The binder, a nanobody, covered a largely helical surface of an ECF-subfamily RNA polymerase sigma-70 factor from Bacteria candidate phyla. That surface mixed hydrophobic patches with lysines and arginines, and took in a short loop and part of the N-terminal stretch.

Target sequence: MMNTESNTTTNDWDALMRAGLAGDRAALTDLLVALEKPLFSYLFRLCRNPEIAEDLLQETLVTVVTKRDSWDPSRPLRPWVYTIARHKFLEHRRRSRQVVALARPETIPAPTAGSQPSSDRHDLQQALATLNEPIREAFLLKHFARLSFEEVAAIQEIPVPTAKSRVRFAVQKLRDLLGEDHAND

Starting binder sequence: QVQLVESGGGLVQPGGSLRLSCAASGFNVSYAVLAWFRQAPGKEREGVSWLGLDDGRITYVDSVKDRFTISRHNANNTVYLQMNMLKPEDTAIYYCAAEDIFVDSDEPGEYNYWGQGTQVTVSS

Co-folded model of the target and the binder:
């Protein structure tokens, strides 16, 4: 019935942040620890490079700490955290485009486990890499960050129907790719 | 047709262990958020453990943290809940649930698929 994932753990993000804002340093530390795996998962699947994802994770966590007073405690923390992570990714992309403009080949792809989809073990991560970035991001915000369509739309700064279309397009594309690849292994 | 079938419940003494299994058919557990819920007599159903699409994202309710372990075995399309150091207050019907990414859902936490439940009883 009700999704209690974030509400029933010792590491309820919103409660930890409220305690941290009230001066409980241990609660703030616990929040940062709880954010590590979900944020790394999102960033890695967005950029497909573990070293970049780790750098962006660290930048995101620093910003969560330094900007914590800007969070509105009457609103959910999760969309606010992923907004920060998205900003760090976009900043990184802008820097990388500037470097590539100096003649760095953009045809060097991120390494993939098993380069052929038919030989893969139905790796969702590999299939996600085939989506264009706005589509992949919408899917990750919806299903990995577990945000509502309204929250996805707010983060991507698009209308809710557009966020729904992006996620549904991603799902259709993934169904086509993974349905053929995970029939047998 | 989708099915989730739980097994492994039973009667156990306090301090004992049980391993629950949830065999899935009709969808791929690799592409679903997986969860265990429980319902004690006279109480509301509550979440116990969650396993995200990324195996590195696992959540437990406080009362079972460090005692229960959720896992997914993609090769046999099965979800497990290892329950150690069982207490009388763990007595409940345990349900396996899945939120399949390929089923339309507006809100997170709308589990599309549910098992029938398996009884766990902890008493001396």
């Amino acid at each position: 019935m009700m999704n209690t994932e974030s509400n029933t753990t010792t590491n309820d993000w919103d409660a930890l942040m409220r305690a941290g804002l009230a001066g409980d340093r241990a609660a703030l530390t616990d929040l940062l620890v709880a954010l590590e795996k979900p944020l790394f998962s999102y960033l890695f699947r967005l950029c497909r490079n573990p070293e970049i994802a780790e750098d962006l994770l660290q930048e995101t966590l620093v910003t969560v700490v330094t900007k914590r007073d800007s969070w509105d405690p009457s609103r959910p923390l999760r969309p606010w955290v992923y907004t920060i992570a998205r900003h760090k990714f976009l900043e990184h992309r802008r820097r990388s485009r500037q470097v590539v403009a100096l003649a760095r080949p953009e045809t060097i792809p991120a390494p993939t486990a098993g380069s052929q989809p038919s030989s893969d073990r139905h790796d969702l991560q590999q299939a996600l890499a085939t989506l264009n970035e706005p589509i992949r991001e919408a899917f990750l915000l919806k299903h990995f960050a577990r945000l509502s369509f309204e929250e996805v739309a707010a983060i991507q700064e698009i209308p809710v129907p557009t966020a729904k279309s992006r996620v549904r397009f991603a799902v259709q594309k993934l169904r086509d790719l993974l349905g053929e690849d995970h029939a047998n292994d | 047709q989708v099915q989730l079938v739980e097994s492994g419940g039973g009667l156990v003494q306090p301090g004992g262990s049980l391993r629950l299994s949830c065999a899935a058919s009709g969808f791929n557990v690799s592409y679903a958020v997986l969860a265990w819920f429980r319902q004690a007599p006279g109480k509301e159903r509550e979440g116990v453990s969650w396993l995200g699409l990324d195996d590195g994202r696992i959540t437990y309710v406080d009362s079972v943290k460090d005692r229960f372990t959720i896992s997914r075995h993609n090769a046999n399309n099965t979800v497990y809940l290892q329950m150690n150091m069982l207490k009388p207050e763990d007595t409940a019907i345990y349900y396996c649930a899945a939120e399949d990414i390929f089923v339309d859902s507006d809100e997170p936490g709308e589990y599309n698929y549910w098992g029938q439940g398996t009884q766990v009883t902890v008493s001396s």

Every structure and binding outcome here came from computation, and none from experiment. Residues are numbered sequentially along each chain, not by an antibody scheme. Each step made one swap in the incumbent, the best binder so far.

## Step 1: G56->A

G56 in CDR2 grazed the target's K37. The swap was predicted to be neutral and was not kept. Alanine made the same marginal contact, so its methyl group apparently added little.

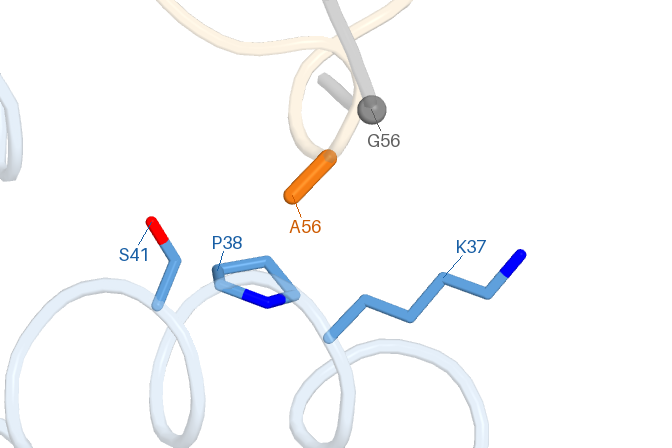
G56->A, with the old side chain gray, the new one orange, and target residues K37, P38 and S41 blue. Each close-up shows one of several predicted models, with close polar atoms joined by dashes; only those that persist from model to model count as bonds in the text.

## Step 2: P108->Q

P108 in CDR3 rested against the target's loop residues R146 and L147. Computed binding went down sharply, and proline stayed. The variant had no reliable pose. Proline's rigid ring may both fit this spot and hold CDR3 in shape.

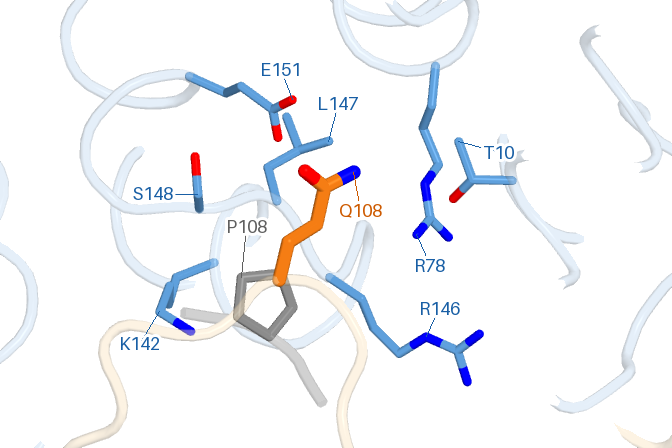
P108->Q with target residues including R146, L147 and S148.

## Step 3: N28->L

N28 in CDR1 had no consistent contact with the target. The variant underperformed in silico and was dropped. Leucine found no steady partner either, although the binder shifted. The contacts did not explain the loss.

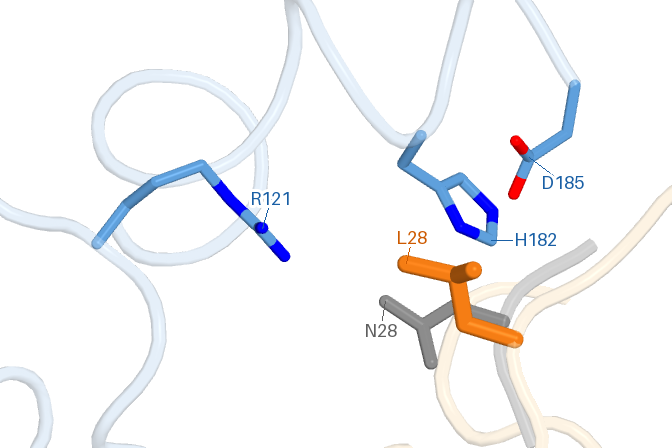
N28->L with target residues R121, H182 and D185.

## Step 4: I101->H

I101 in CDR3 lay against the target's F139 and H143. Predicted affinity fell steeply, and the incumbent stood. Histidine's contacts could not be assigned with confidence. A flat, polar ring probably suited this patch less than an aliphatic side chain.

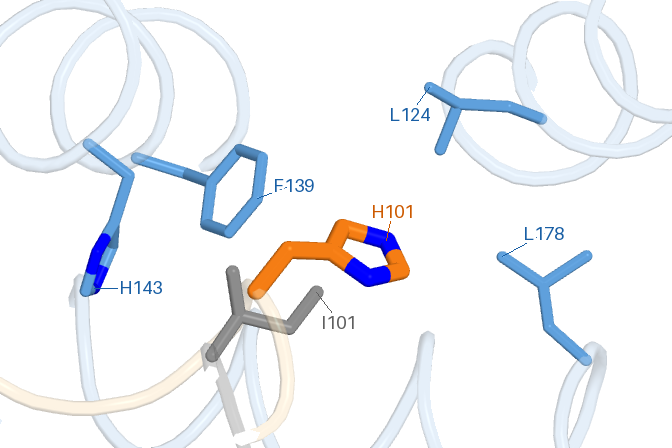
I101->H with target residues L124, F139, H143 and L178.

## Step 5: D104->E

D104 in CDR3 leaned on the target's R168 and formed a salt bridge with it. The swap was predicted to be beneficial, and the variant became the incumbent. Glutamate kept both interactions and also reached target F149, while the binder's W50 lost contact with target E5. The extra methylene likely added packing without sacrificing the charge pair.

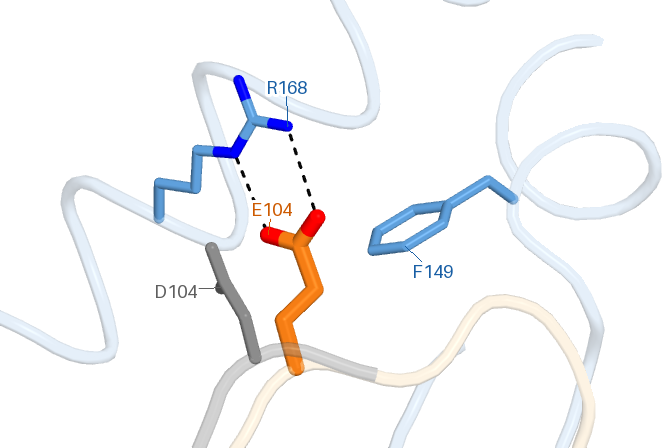
D104->E with target residues F149 and R168.

## Step 6: G56->A

In the new incumbent, G56 had no steady target partner. Computed binding was essentially unchanged, so glycine remained. Alanine now packed against target K37, and the binder's D54 gained a salt bridge to target R45, but these additions brought no clear advantage.

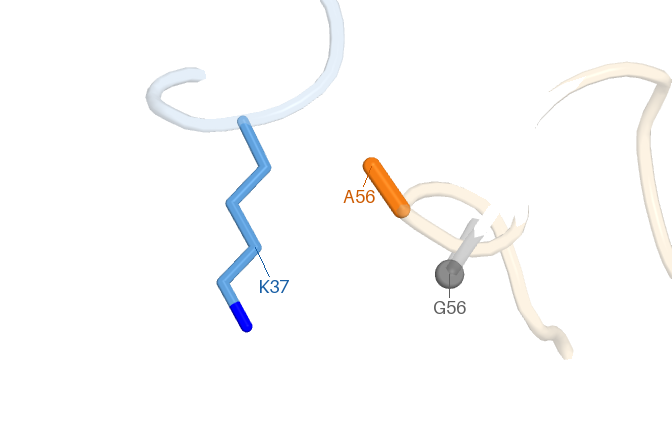
G56->A beside target K37, with the old binder laid onto the new pose.

## Step 7: D54->G

D54 in CDR2 hydrogen-bonded to the target's S41 and touched its F144. The swap was predicted to destabilize the complex and was discarded. Glycine only brushed target R45, R121 and F144, and the pose moved. The binder's D55 lost its salt bridge to R121, and its R57 lost a hydrogen bond to the F144 backbone. Aspartate may have helped position the whole loop.

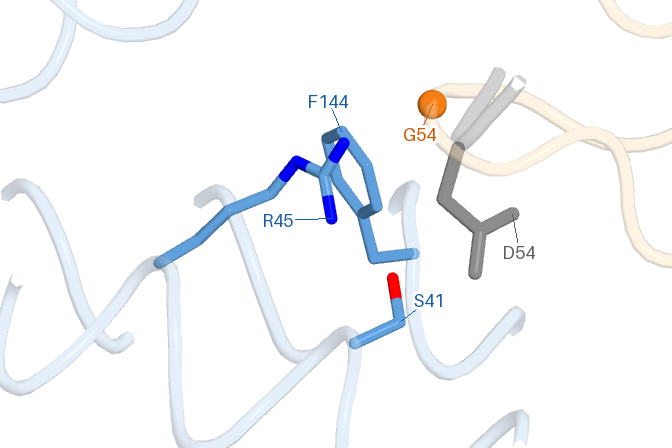
D54->G with target residues S41, R45 and F144.

## Step 8: Y31->M

Y31 in CDR1 lay across the target's D120, L124, L178 and E180. Predicted affinity fell, and tyrosine was retained. In a shifted pose, methionine held only the leucines. The binder's S30 also let go of target D120, and its T59 of target T9. Tyrosine's broad ring and polar tip likely matched this mixed surface better.

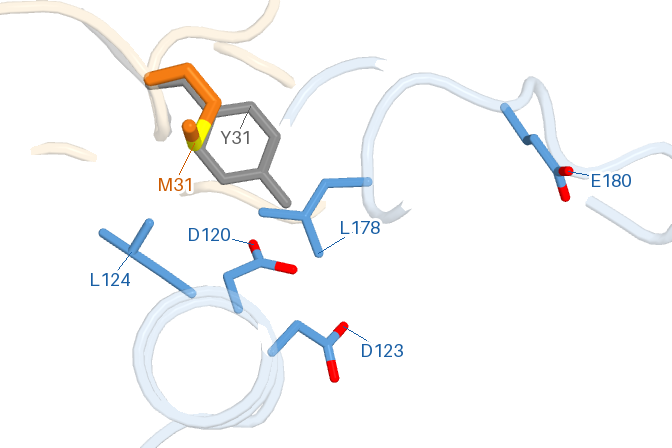
Y31->M with target residues including D120, L124, L178 and E180.

## Step 9: D106->L

D106 in CDR3 formed a salt bridge with the target's K164. The swap was predicted to be strongly deleterious and was set aside. No dependable pose emerged. Leucine cannot pair with lysine's charge, which plausibly contributed.

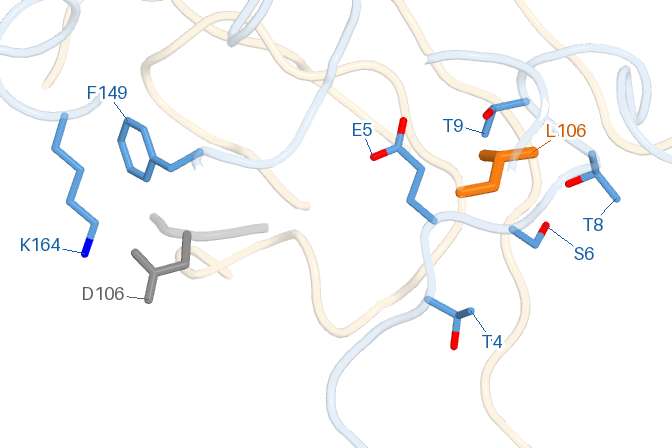
D106->L laid onto the earlier design's pose, with target residues including F149 and K164.

## Step 10: L53->G

L53 in CDR2 sat against the target's H143 and F144. The variant underperformed by a wide margin in silico, leaving the incumbent in place. Its placement was uncertain, but removing the side chain presumably removed hydrophobic packing against those rings.

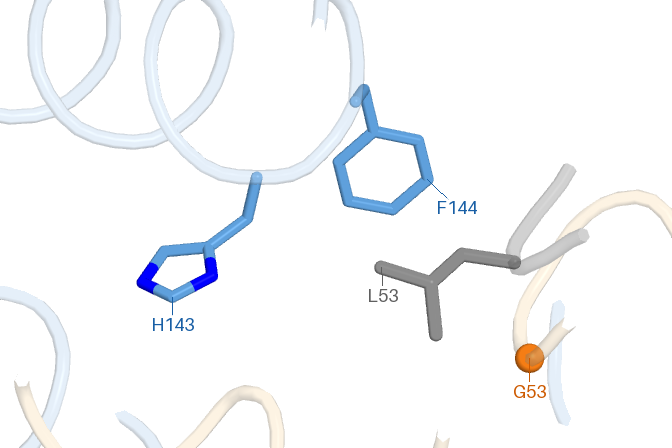
L53->G with target residues H143 and F144.

## Step 11: F102->V

F102 in CDR3 covered the target's V171, L174, R175 and E180, and its backbone hydrogen-bonded to R175. Computed binding went far down, and phenylalanine stayed. The variant could not be placed reliably. Valine, branched close to the backbone, may have fitted poorly against this helix.

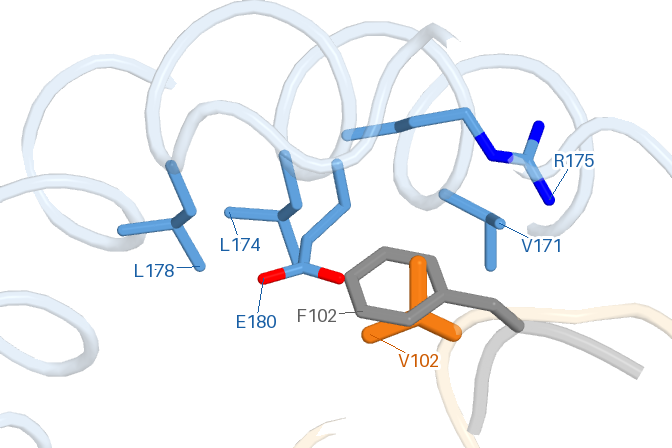
F102->V laid onto the earlier design's pose, with target residues including V171, L174 and R175.

## Step 12: E107->R

E107 in CDR3 skimmed the target's K142 and S148. Predicted affinity held about level, and the swap was not adopted. Arginine grazed only S148, and the binder's D55 lost its salt bridge to target R121. Tolerance of a charge reversal suggested a peripheral position.

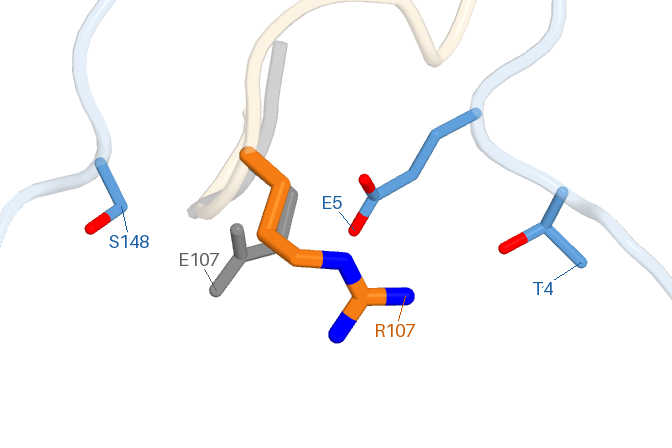
E107->R with target residues T4, E5 and S148.

## Step 13: F102->D

The binder's F102 lay on the target patch around V171 and L174. The swap was predicted to destabilize the complex severely and was rejected. No trustworthy pose was found. Setting a carboxylate against hydrophobic side chains was probably costly, on top of losing the ring.

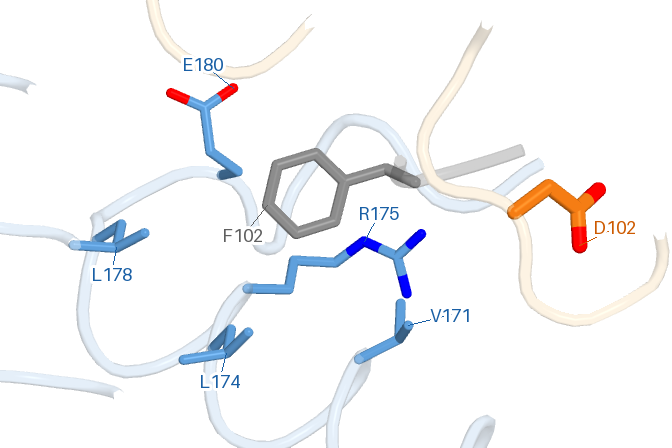
F102->D laid onto the earlier design's pose, with target residues including V171, L174 and R175.

## Step 14: F102->I

The binder's F102 spanned target V171, L174, R175 and E180. With isoleucine, predicted affinity fell sharply, so the incumbent was unchanged. The new contacts were unresolved. Hydrophobicity alone seemed insufficient, pointing to a need for the ring's shape or reach.

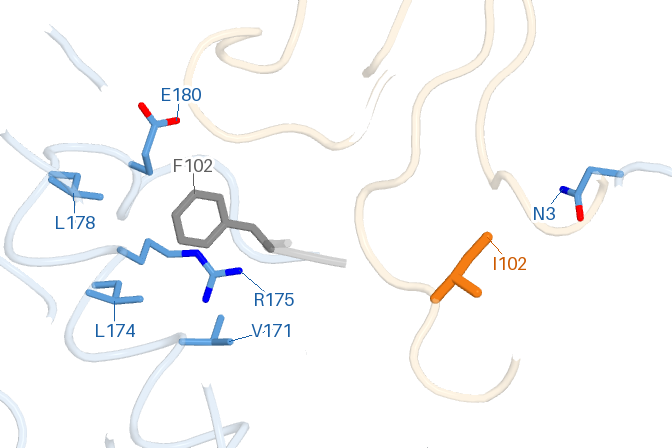
F102->I laid onto the earlier design's pose, with target residues including V171, L174 and R175.

## Step 15: G109->R

G109 in CDR3 lightly touched the target's E5 and R146. The swap was predicted to be deleterious and was not kept. Arginine packed against both and made a backbone hydrogen bond to target N3, but it approached the positive charge of target R78. The binder's P108 also lost its packing against R146. Repulsion and that lost contact may have outweighed the gains.

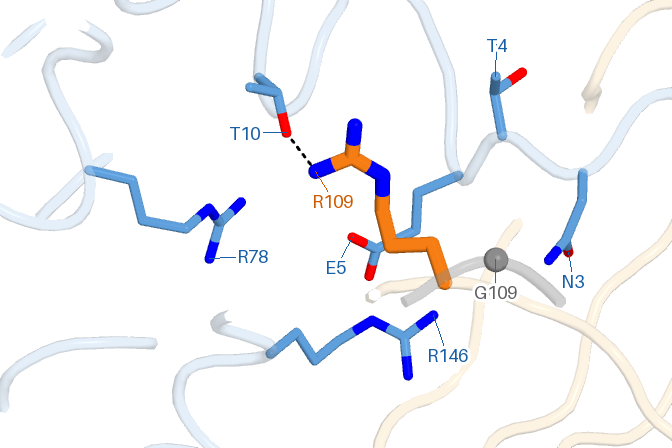
G109->R with target residues including N3, E5, R78 and R146.

## Step 16: R57->L

R57 in CDR2 rested on the target's P38 and hydrogen-bonded to the backbone of its F144. The variant outperformed the incumbent in silico and replaced it. Leucine gave up that bond and nestled against target K37, P38 and S41. The binder's D54 gained packing and a salt bridge with target R45, while its D55 lost the bridge to target R121. A compact, uncharged side chain likely suited this lysine-bearing helix better, though the neighboring changes may also have counted.

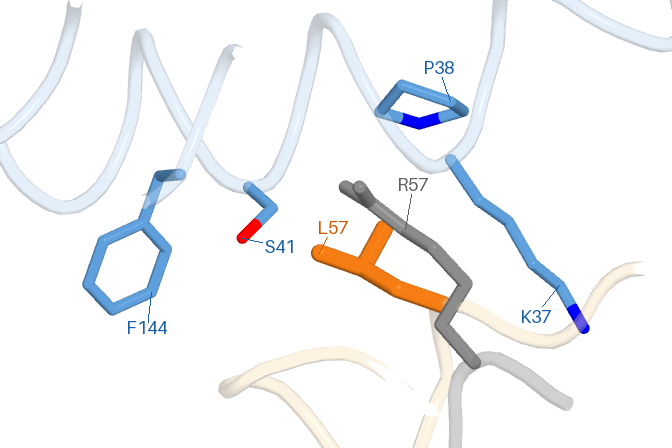
R57->L with target residues K37, P38, S41 and F144.

## Step 17: F102->A

The binder's F102 now contacted target V171, L174, R175 and H182, keeping its backbone bond to R175. Computed binding went down, and the swap was dropped. The pose shifted, and alanine scarcely reached V171 and R175, consistent with lost packing. The contacts did not explain why this loss was milder than with the earlier, larger replacements.

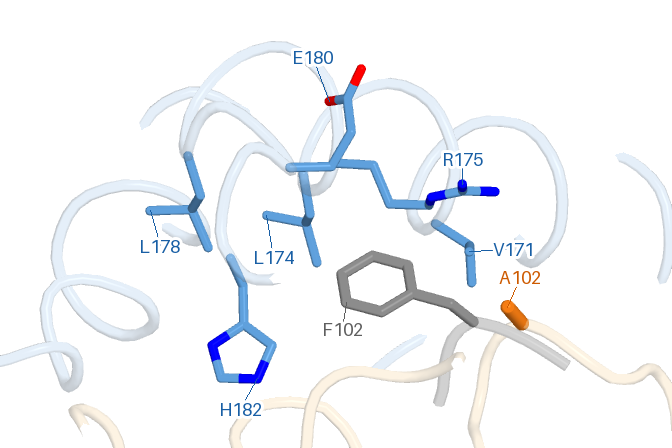
F102->A with target residues including V171, L174, R175 and H182.

## Step 18: F102->V

This swap recurred in the binder carrying L57, where F102 lay against target V171, L174, R175 and H182. It was again predicted to be strongly deleterious and was discarded. No convincing pose formed, suggesting that the CDR2 gain could not compensate.

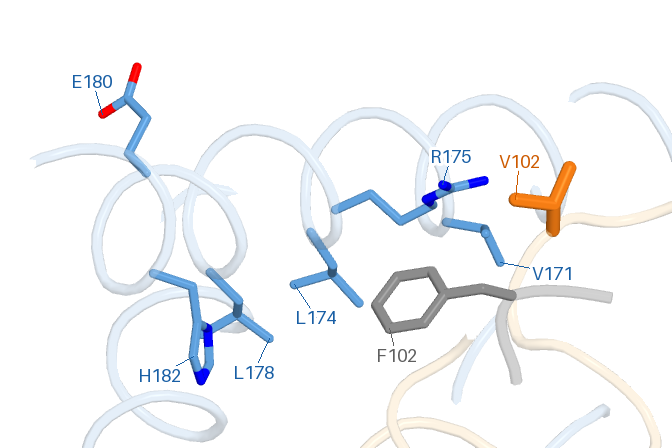
F102->V with target residues including V171, L174, R175 and H182.

## The best design

The best design carried D104->E and R57->L, and its predicted binding was far better than that of the start, with a confidently modelled interface.

Final binder sequence: QVQLVESGGGLVQPGGSLRLSCAASGFNVSYAVLAWFRQAPGKEREGVSWLGLDDGLITYVDSVKDRFTISRHNANNTVYLQMNMLKPEDTAIYYCAAEDIFVESDEPGEYNYWGQGTQVTVSS

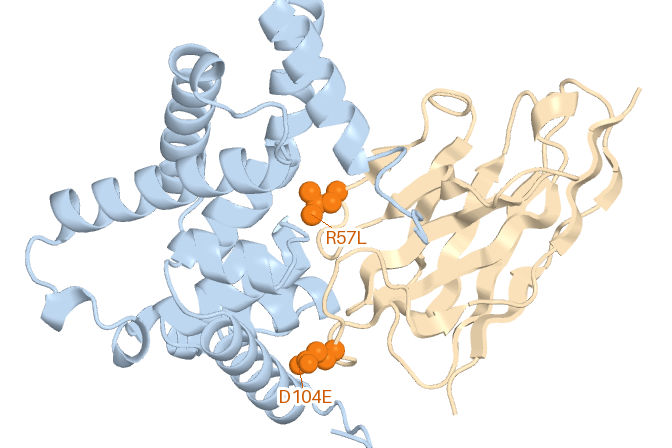
The whole final complex, with the target pale blue, the binder pale orange, and side chains that differ from the start as orange spheres.

## What this target wants

In CDR3, the predictions favored phenylalanine at 102 against the target's V171 to R175 stretch, isoleucine at 101 against its F139 and H143, and proline at 108 on its R146 loop. They also favored acids facing target R168 and K164: the longer glutamate at 104 and aspartate at 106.

In CDR2, they favored leucines at 53 and 57 for packing, with aspartate at 54 beside target S41 and R45. In CDR1, tyrosine at 31 was preferred over methionine across target D120, L124 and L178.

The predictions argued against aliphatic or acidic replacements for binder F102, histidine at 101, leucine at 106, glutamine at 108, glycine at 53 or 54, and arginine at 109 near target R78. Leucine at 28 was also disfavored despite making no steady contact, while alanine at 56 and arginine at 107 were tolerated without predicted benefit.